# Designing a minibinder against ribonuclease P protein component

The target was the ribonuclease P protein component from Hyphomicrobiales.

Target sequence: MREPRATTVGRLTKRSDFVAAASGRRFHTERMTVQGLLRDDRNTSRLPEDGLRIGLTVTKRVGHATERNRIKRRLRSACGMVGLDYADIRADIVVIGRRDILAADYDVLIDDLRRALRVVTKPKTARPEGRPTPSSPPNGERRGHSHAQ

Starting binder: NARRSEDEEEEEEEREFLRLVRAAKRLLKRLPEGASVYFRFGGITYRFTREQLEDLLEILEEEEEEEQ

Structure prediction before any mutation:
């Protein structure tokens, strides 16, 4: 396997980076919420421009400090494994661990992260211009058969 | 000097950050489900849905507690 992903997966620790990632894509399961923001969409990072960065967090509401630390260790291990497959993607990732991680099989955590990273690192597909999307037409009032140009 | 400029930007960012946290806490008390808000931070305007804002505050609450 000749891969350019010999780069390391960085850590995301600054508050401004968490703020930016929170505005990005979101993927969630019962065990975690994953946020991702491509750095090309952000433009203000002072950290290395290449490669993936991951921030891990677990809120106080999840449990006691011992439980939170255990969740972080499990996430760190799973992110270390899955993140290498995405190491060359210029994205900032935040993983918010939830209590259900304590009882989850490791393979489930791996699957969660693989799905999450695939979703949150996709090129921008939404196209909001700051306008609300028009309501879907509920019935057949369609003139869309011809796109008048 | 570039270092002085960076220190001033960091201090400004921290003040903006604290303002964002306060505003977000107030808005969540009355923000309806499905609504979005816009916040300016570091010269960038971000759009947060209610869920995104809740997630952000979850992260910030953990950092606040580590000081205690």
């Amino acid at each position: 396997m000749r891969e350019p992903r010999a780069t390391t997966v960085g850590r995301l620790t600054k508050r401004s980076d968490f703020v930016a990632a929170a505005s990005g894509r979101r993927f969630h399961t019962e065990r975690m919420t994953v946020q991702g923001l491509l750095r090309d969409d952000r433009n203000t990072s002072r950290l290395p421009e290449d490669g993936l960065r991951i921030g891990l967090t677990v809120t106080k509401r999840v449990g006691h400090a011992t439980e939170r630390n255990r969740i972080k260790r499990r996430l760190r291990s799973a992110c270390g494994m899955v993140g290498l497959d995405y190491a060359d993607i210029r994205a900032d990732i935040v993983v918010i661990g939830r209590r259900d991680i304590l009882a989850a099989d490791y393979d489930v955590l791996i699957d969660d992260l693989r799905r999450a990273l695939r979703v949150v690192t996709k090129p921008k597909t939404a196209r909001p211009e700051g306008r609300p999307t028009p309501s879907s037409p509920p019935n057949g009032e369609r003139r869309g058969h011809s796109h008048a140009q | 000097n570039a270092r002085r400029s960076e220190d001033e930007e960091e201090e400004e960012e921290e003040r903006e950050f604290l303002r964002l946290v306060r505003a977000a806490k107030r808005l969540l008390k009355r923000l309806p489900e499905g609504a979005s808000v816009y916040f300016r931070f570091g010269g960038i305007t971000y759009r947060f849905t209610r869920e995104q804002l809740e997630d952000l505050l979850e992260i910030l609450e953990e950092e606040e507690e580590e000081e205690q």

All structures and binding effects here are model predictions, and experiments might show otherwise.

## The binder's strands and the target's helix

The first mutant was E9Q+Y46E+R47T. Binder Y46 had rested against target V19, A20 and S23, while R47 grazed S23 and E9 had no lasting contact. Predicted affinity fell, so the starting binder remained the working design. The model could not place the mutant reliably, perhaps because a charged group had replaced a ring covering a largely nonpolar patch.

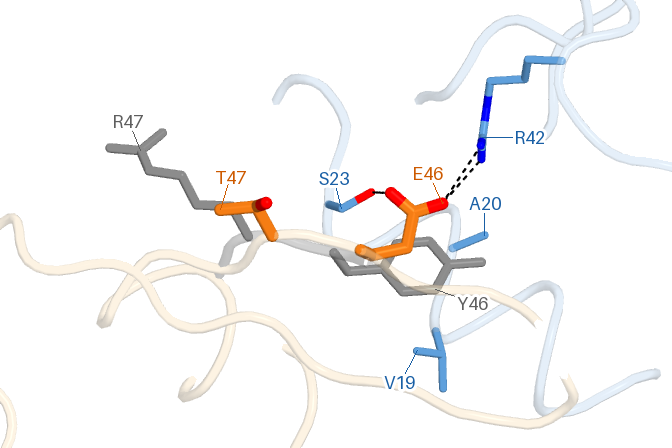
Y46E and R47T near target V19, A20 and S23, with old side chains gray, new ones orange and target residues blue. Throughout, dashed lines are the polar contacts of just the one model drawn; the text follows the consensus of the predictions, so the two can differ.

Y46F+E51Q+E58K kept that ring but removed its hydroxyl. Binder E51 had touched target R26, and E58 had met T59 and formed a salt bridge with R98. This mutant was also less likely to bind, by the model, and its placement was uncertain. Lysine may have been repelled by the target's arginines, although the three effects could not be separated.

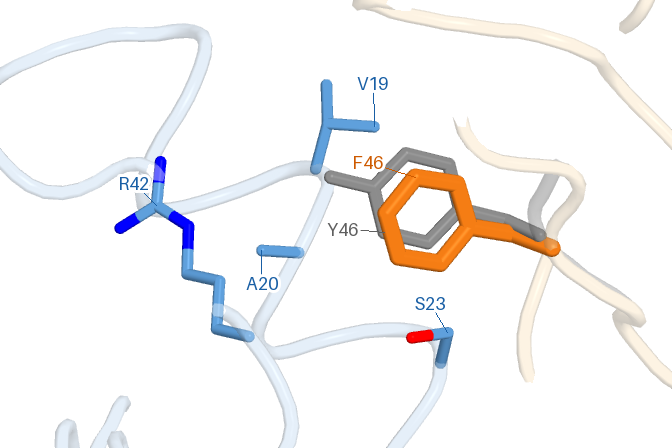
Y46F laid onto the earlier pose, near target V19, A20 and S23.

In F41Y+E61R+E65D, the original F41 had covered target S16 and V19, E61 had brushed target R61, and E65 had paired with K60. The prediction hardly moved, and the working design stood. Tyrosine kept both ring contacts. The new arginine faced a like charge and D65 scarcely reached K60, suggesting some tolerance at these two positions.

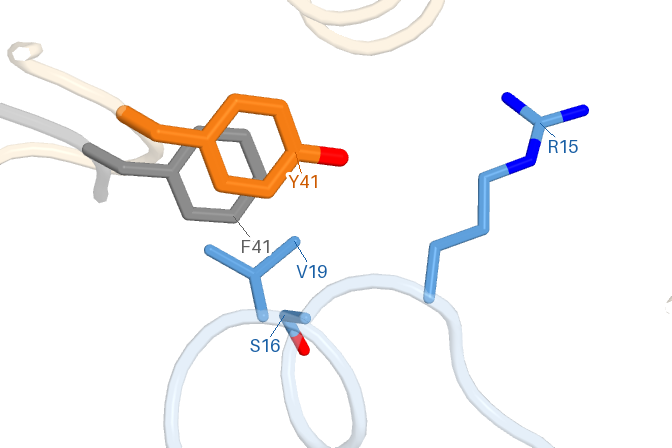
F41Y beside target R15, S16 and V19.

## The binder's second helix

E63F+E67R removed a salt bridge to target R15 at position 63 and changed a glutamate with no steady partner at 67. It came out ahead in the prediction and became the working design. F63 lay against target R15 and F18, and binder L20 gained contact with V19. Since R67 sat near the like-charged R15, the ring's nonpolar contact seemed the likelier benefit, though it was never tested alone.

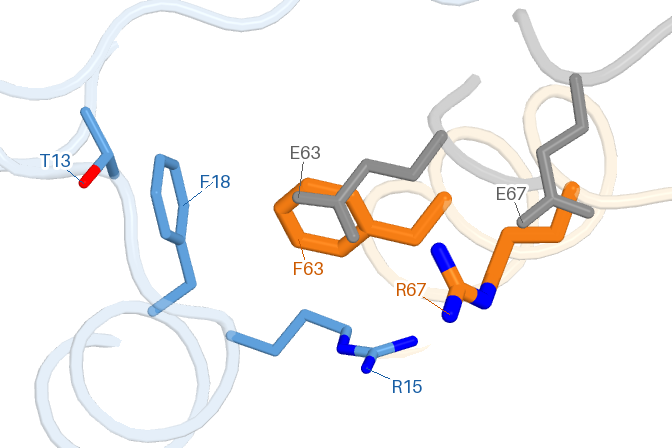
E63F and E67R near target T13, R15 and F18.

Next came F41A+I44E+I59T. Binder F41 had contacted target S16 and V19, I44 had skimmed R42, and I59 had nestled against F18, V94 and I96. The combination was predicted to diminish binding and was dropped. No dependable complex emerged, plausibly because two hydrophobic contacts had been cut back at once.

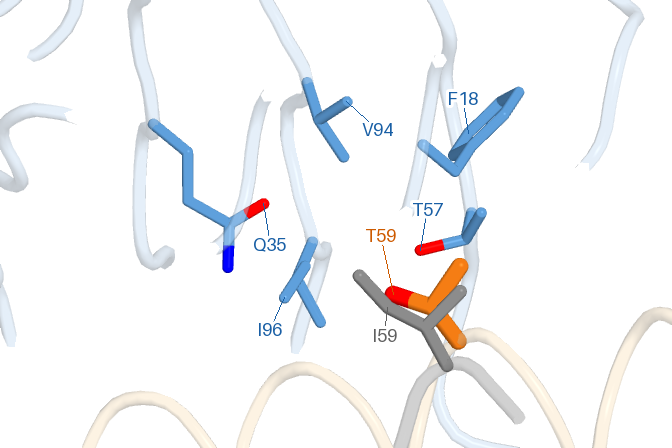
I59T among target F18, T57, V94 and I96.

E58L+R67D altered the glutamate touching target T59 and R98, along with the arginine near target R15. Predicted affinity stayed level, and neither replacement was kept. L58 still reached T59 but lost the salt bridge, while D67 found no regular partner. Relief of repulsion at 67 could have masked a cost at 58.

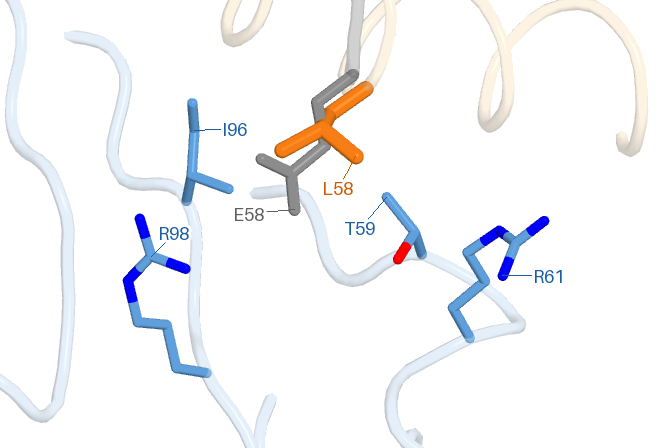
E58L near target T59, R61, I96 and R98.

E58T changed the same glutamate alone. It was about as likely to bind as the working design, by the model, and was not adopted. Threonine held the contact with target T59 without pairing with R98, so that salt bridge appeared dispensable.

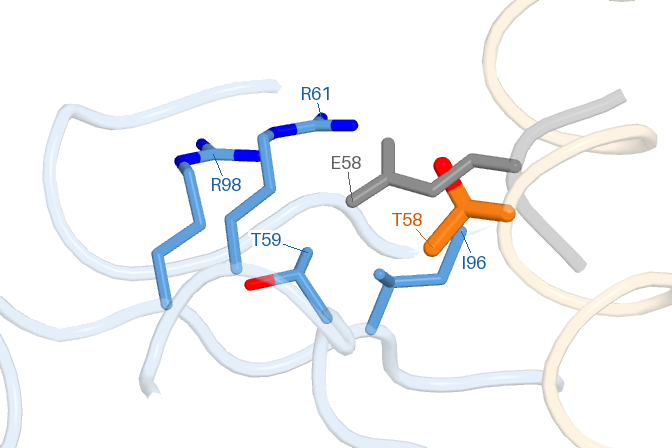
E58T near target T59, R61, I96 and R98.

The mutant E13Y+Q52I+D55H followed. Binder E13 had only grazed target S16, but Q52 had hydrogen-bonded to the backbone of S23 and G24, and D55 had paired with R26 and touched I96. Predicted affinity dropped sharply, with no trustworthy pose, and the mutant was discarded. Isoleucine's side chain cannot form hydrogen bonds, and histidine may have been too bulky for its site.

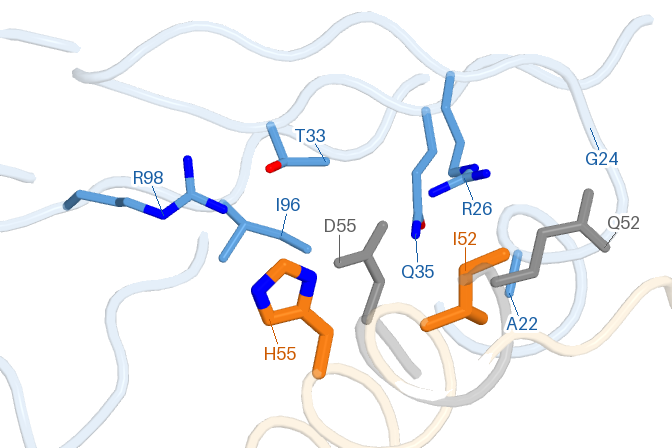
Q52I and D55H near target G24, R26, Q35 and I96.

## Contacts around target V19 and T57

In Y38R+F48Y+E62Q, binder Y38 had made no lasting target contact, F48 had leaned on target A22 and S23, and E62 had lain loosely along T57 to K60. The set was predicted to boost binding and became the working design. Y48 kept the ring contacts and added a hydrogen bond to the backbone of V19, a plausible but unisolated source of the gain. R38 stayed clear of the target, and Q62 touched it only lightly.

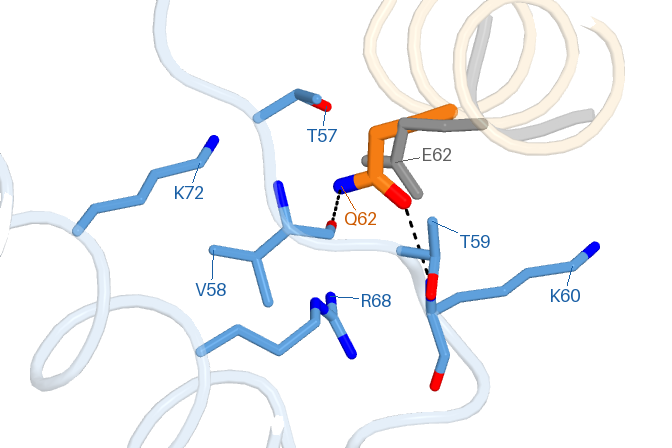
E62Q beside target T57, V58, T59 and K60.

L20A+I44V+Q62E shortened the leucine touching target V19 and the isoleucine grazing N43, and restored glutamate at the loosely engaged position 62. It came out behind in the prediction and was set aside. The binder moved, and E62 hydrogen-bonded to the backbone of target K60. A20 no longer reached V19, a loss that may have outweighed the new bond.

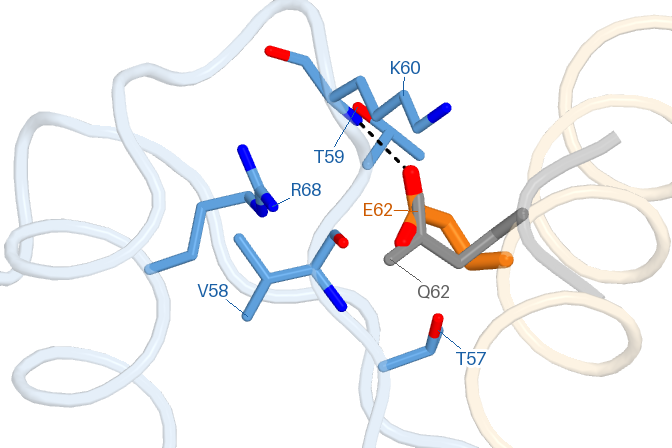
Q62E near target V58, T59 and K60, with the old binder laid onto the new pose.

Y46E was then tested alone, removing the ring over target V19, A20 and S23. The mutant was far less likely to bind, by the model, and was not kept. Its position on the target could not be resolved. This tied the loss to position 46, probably because glutamate gave up nonpolar coverage and brought a charge that is costly to bury.

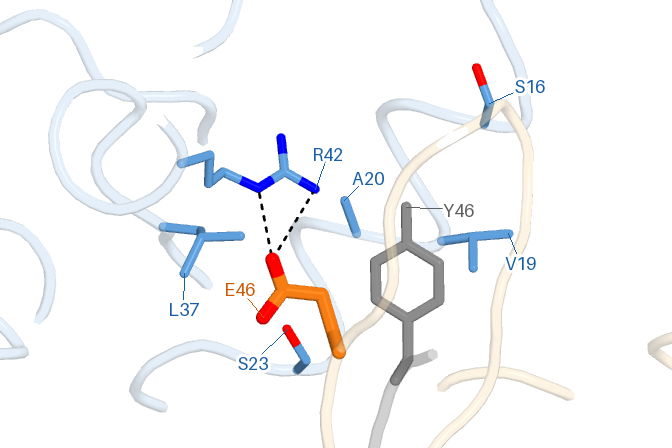
Y46E facing target V19, A20 and S23.

L56K+I59E+Q62N changed the leucine against target V19 and A22, the isoleucine against F18, T57, V94 and I96, and the lightly engaged Q62. Predicted affinity fell steeply, leaving the working design in place. The model found no convincing arrangement, consistent with two charges entering the hydrophobic centre of the interface.

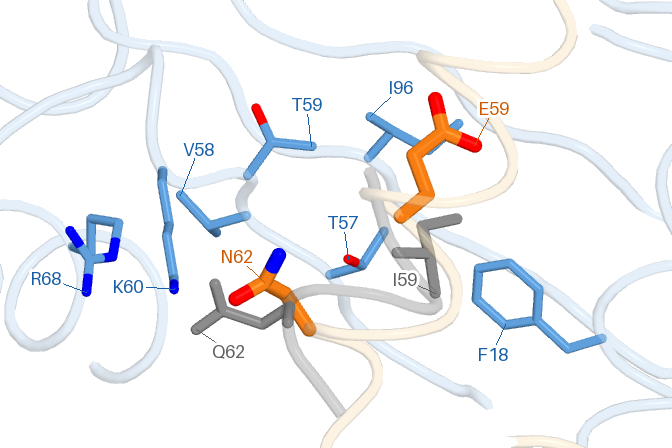
I59E and Q62N near target F18, T57, K60 and I96.

## Binder position 55 and its neighbours

D55S replaced an aspartate that had formed salt bridges with target R26 and R98 and touched I96. It came out far ahead in the prediction and became the working design. S55 hydrogen-bonded to target R26 and Q35, while binder E51 regained contact with R26 and Q52 with S23. A small, neutral side chain probably let the helix settle closer, which was apparently worth more than two salt bridges.

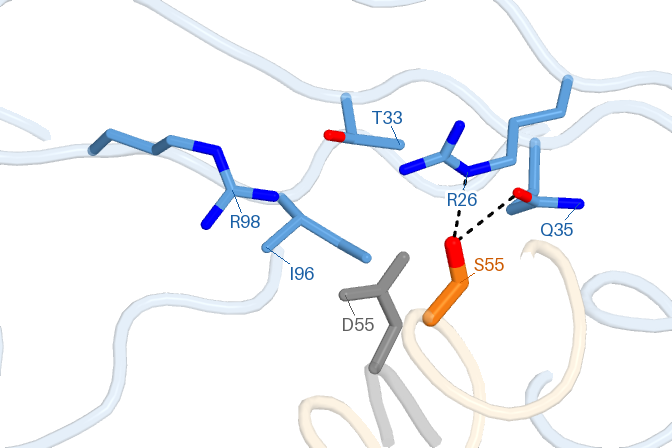
D55S among target R26, T33, Q35, I96 and R98.

In E14D+Y48W+E58S, binder E14 had paired with target R15, Y48 had bonded to the V19 backbone and touched A22 and S23, and E58 had met I96 and R98. The mutant was predicted to diminish binding greatly and was dropped, with no reliable structure. Because position 58 had tolerated other uncharged residues, suspicion fell more on the larger tryptophan, which lacks the hydroxyl, or the shorter aspartate.

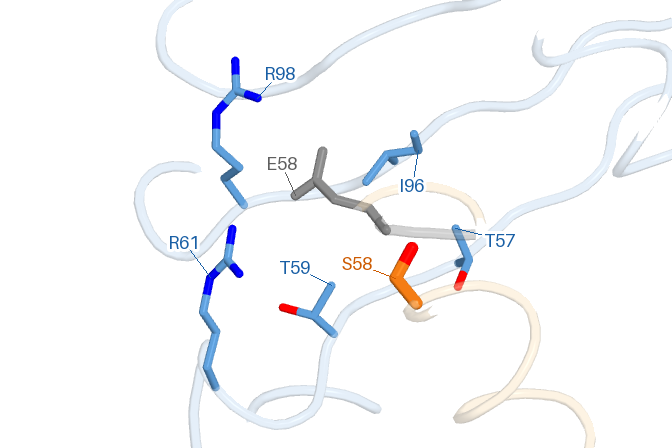
E58S near target T59, R61, I96 and R98.

E13Q+S55Y+E65T changed the serine bonded to target R26 and Q35, plus one glutamate brushing R15 and another contacting T59 and K60. It finished far behind in the prediction and was not retained. Y55 reached target T33, I96 and R98 instead, T65 nearly lost K60, and Q13 had no partner. The binder was displaced and Q52 let go of S23, suggesting that the ring had pushed the helix away.

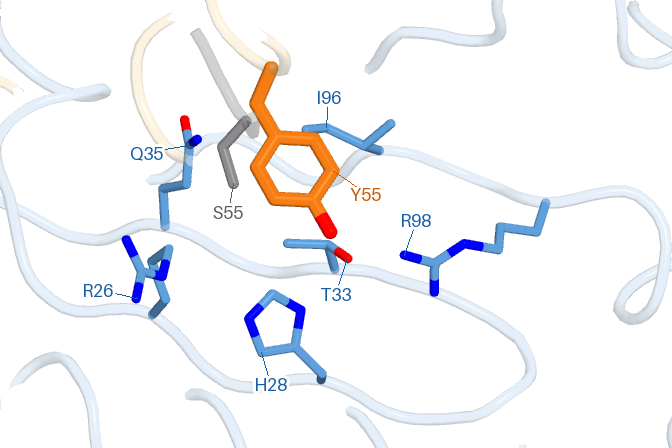
S55Y near target R26, T33, Q35, I96 and R98.

S55T+L56V+E61Y altered that serine, the leucine against target V19 and A22, and the glutamate paired with target R61. Predicted affinity again fell steeply, and the working design stood. T55 made only faint contacts, V56 lost A22, and Y61 found no partner. The binder repositioned, with L20 and Y46 leaving target V19. Two adjacent β-branched residues may have fitted this helical face poorly.

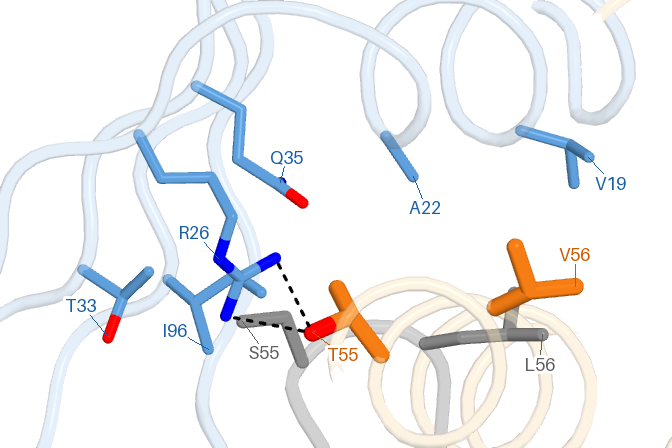
S55T and L56V near target V19, A22, R26 and Q35.

## The edges of the interface

A24S+L27A+Q62Y changed two binder residues without steady target contacts, plus Q62, which by then touched target T57 and hydrogen-bonded to the backbone of L56 and V58. The mutant was more likely to bind, by the model, and became the working design. Y62 lay against T57 without those bonds, while S24 and A27 stayed off the target. The contacts did not clearly explain the gain.

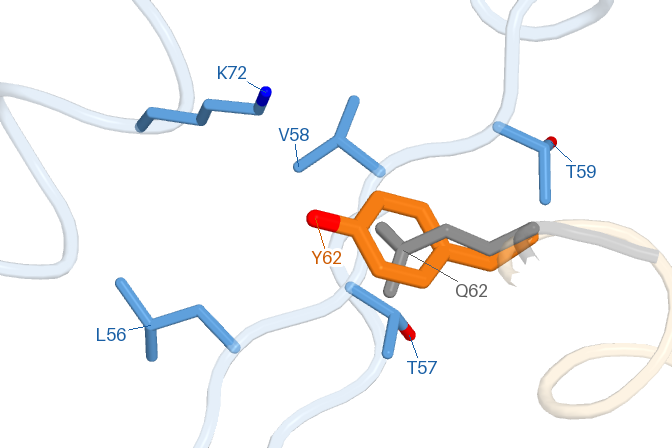
Q62Y beside target L56, T57, V58 and K72.

A2P+E10D involved two residues near the binder's N terminus, neither in regular contact with the target. Predicted binding was essentially unchanged, and the pair was not carried forward. The new residues also stayed outside the interface, which probably explained the indifference.

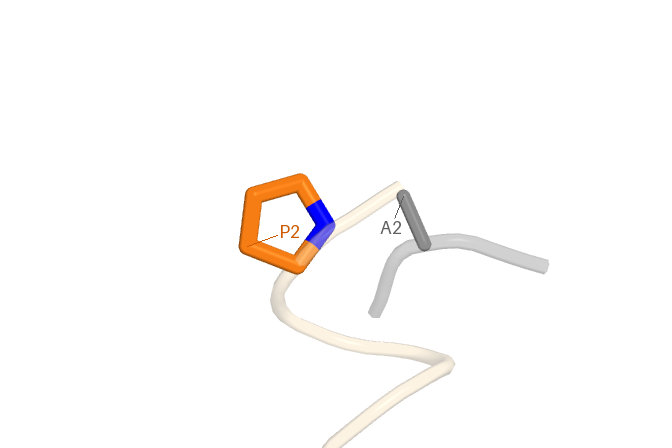
A2P, with the old binder laid onto the new pose and no target residue close enough to draw.

In E51G+E58T, binder E51 had touched target R26 and bonded to it through its own backbone, while E58 had met I96 and paired with R61 and R98. The prediction was a draw, so the working design stayed. G51 preserved the backbone bond, T58 kept I96, and binder E54 picked up a salt bridge with R26. Neither glutamate side chain seemed essential.

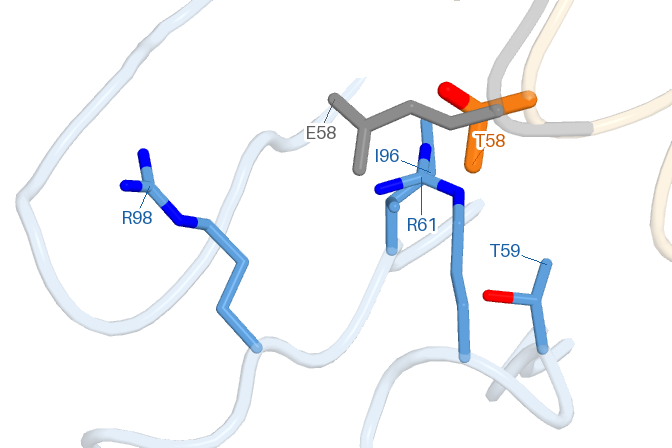
E58T near target T59, R61, I96 and R98.

## What the target wants from a binder

The best design carried A24S+L27A+Y38R+F48Y+D55S+E62Y+E63F+E67R. It came out far ahead of the start in the prediction, with a confidently modelled interface.

Final binder: NARRSEDEEEEEEEREFLRLVRASKRALKRLPEGASVRFRFGGITYRYTREQLESLLEILEYFEEERQ

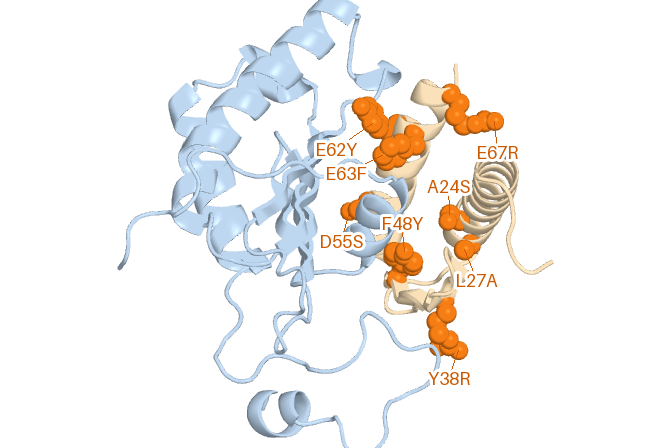
The final complex, with the target pale blue, the binder pale orange and side chains that differ from the start as orange spheres.

The predictions favored a hydrophobic centre, with binder L20, F41, Y46, Y48 and L56 around target V19 to S23, and I59 and F63 at target F18. Tyrosine was tolerated at 41 and present in improved designs at 48 and 62, though these replacements always came with others.

Among polar contacts, the predictions most clearly favored a small serine at binder position 55, bonded to target R26 and Q35. Nearby, Q52 held the target's backbone. Salt bridges were less dependable guides, since those from 55, 58 and 63 could be given up even against this arginine-rich surface.

The model argued most directly against glutamate at binder position 46. Combined mutants also cautioned against charges at 56 and 59, shrinking the central hydrophobic residues, tryptophan at 48, and bulky or branched side chains at 55.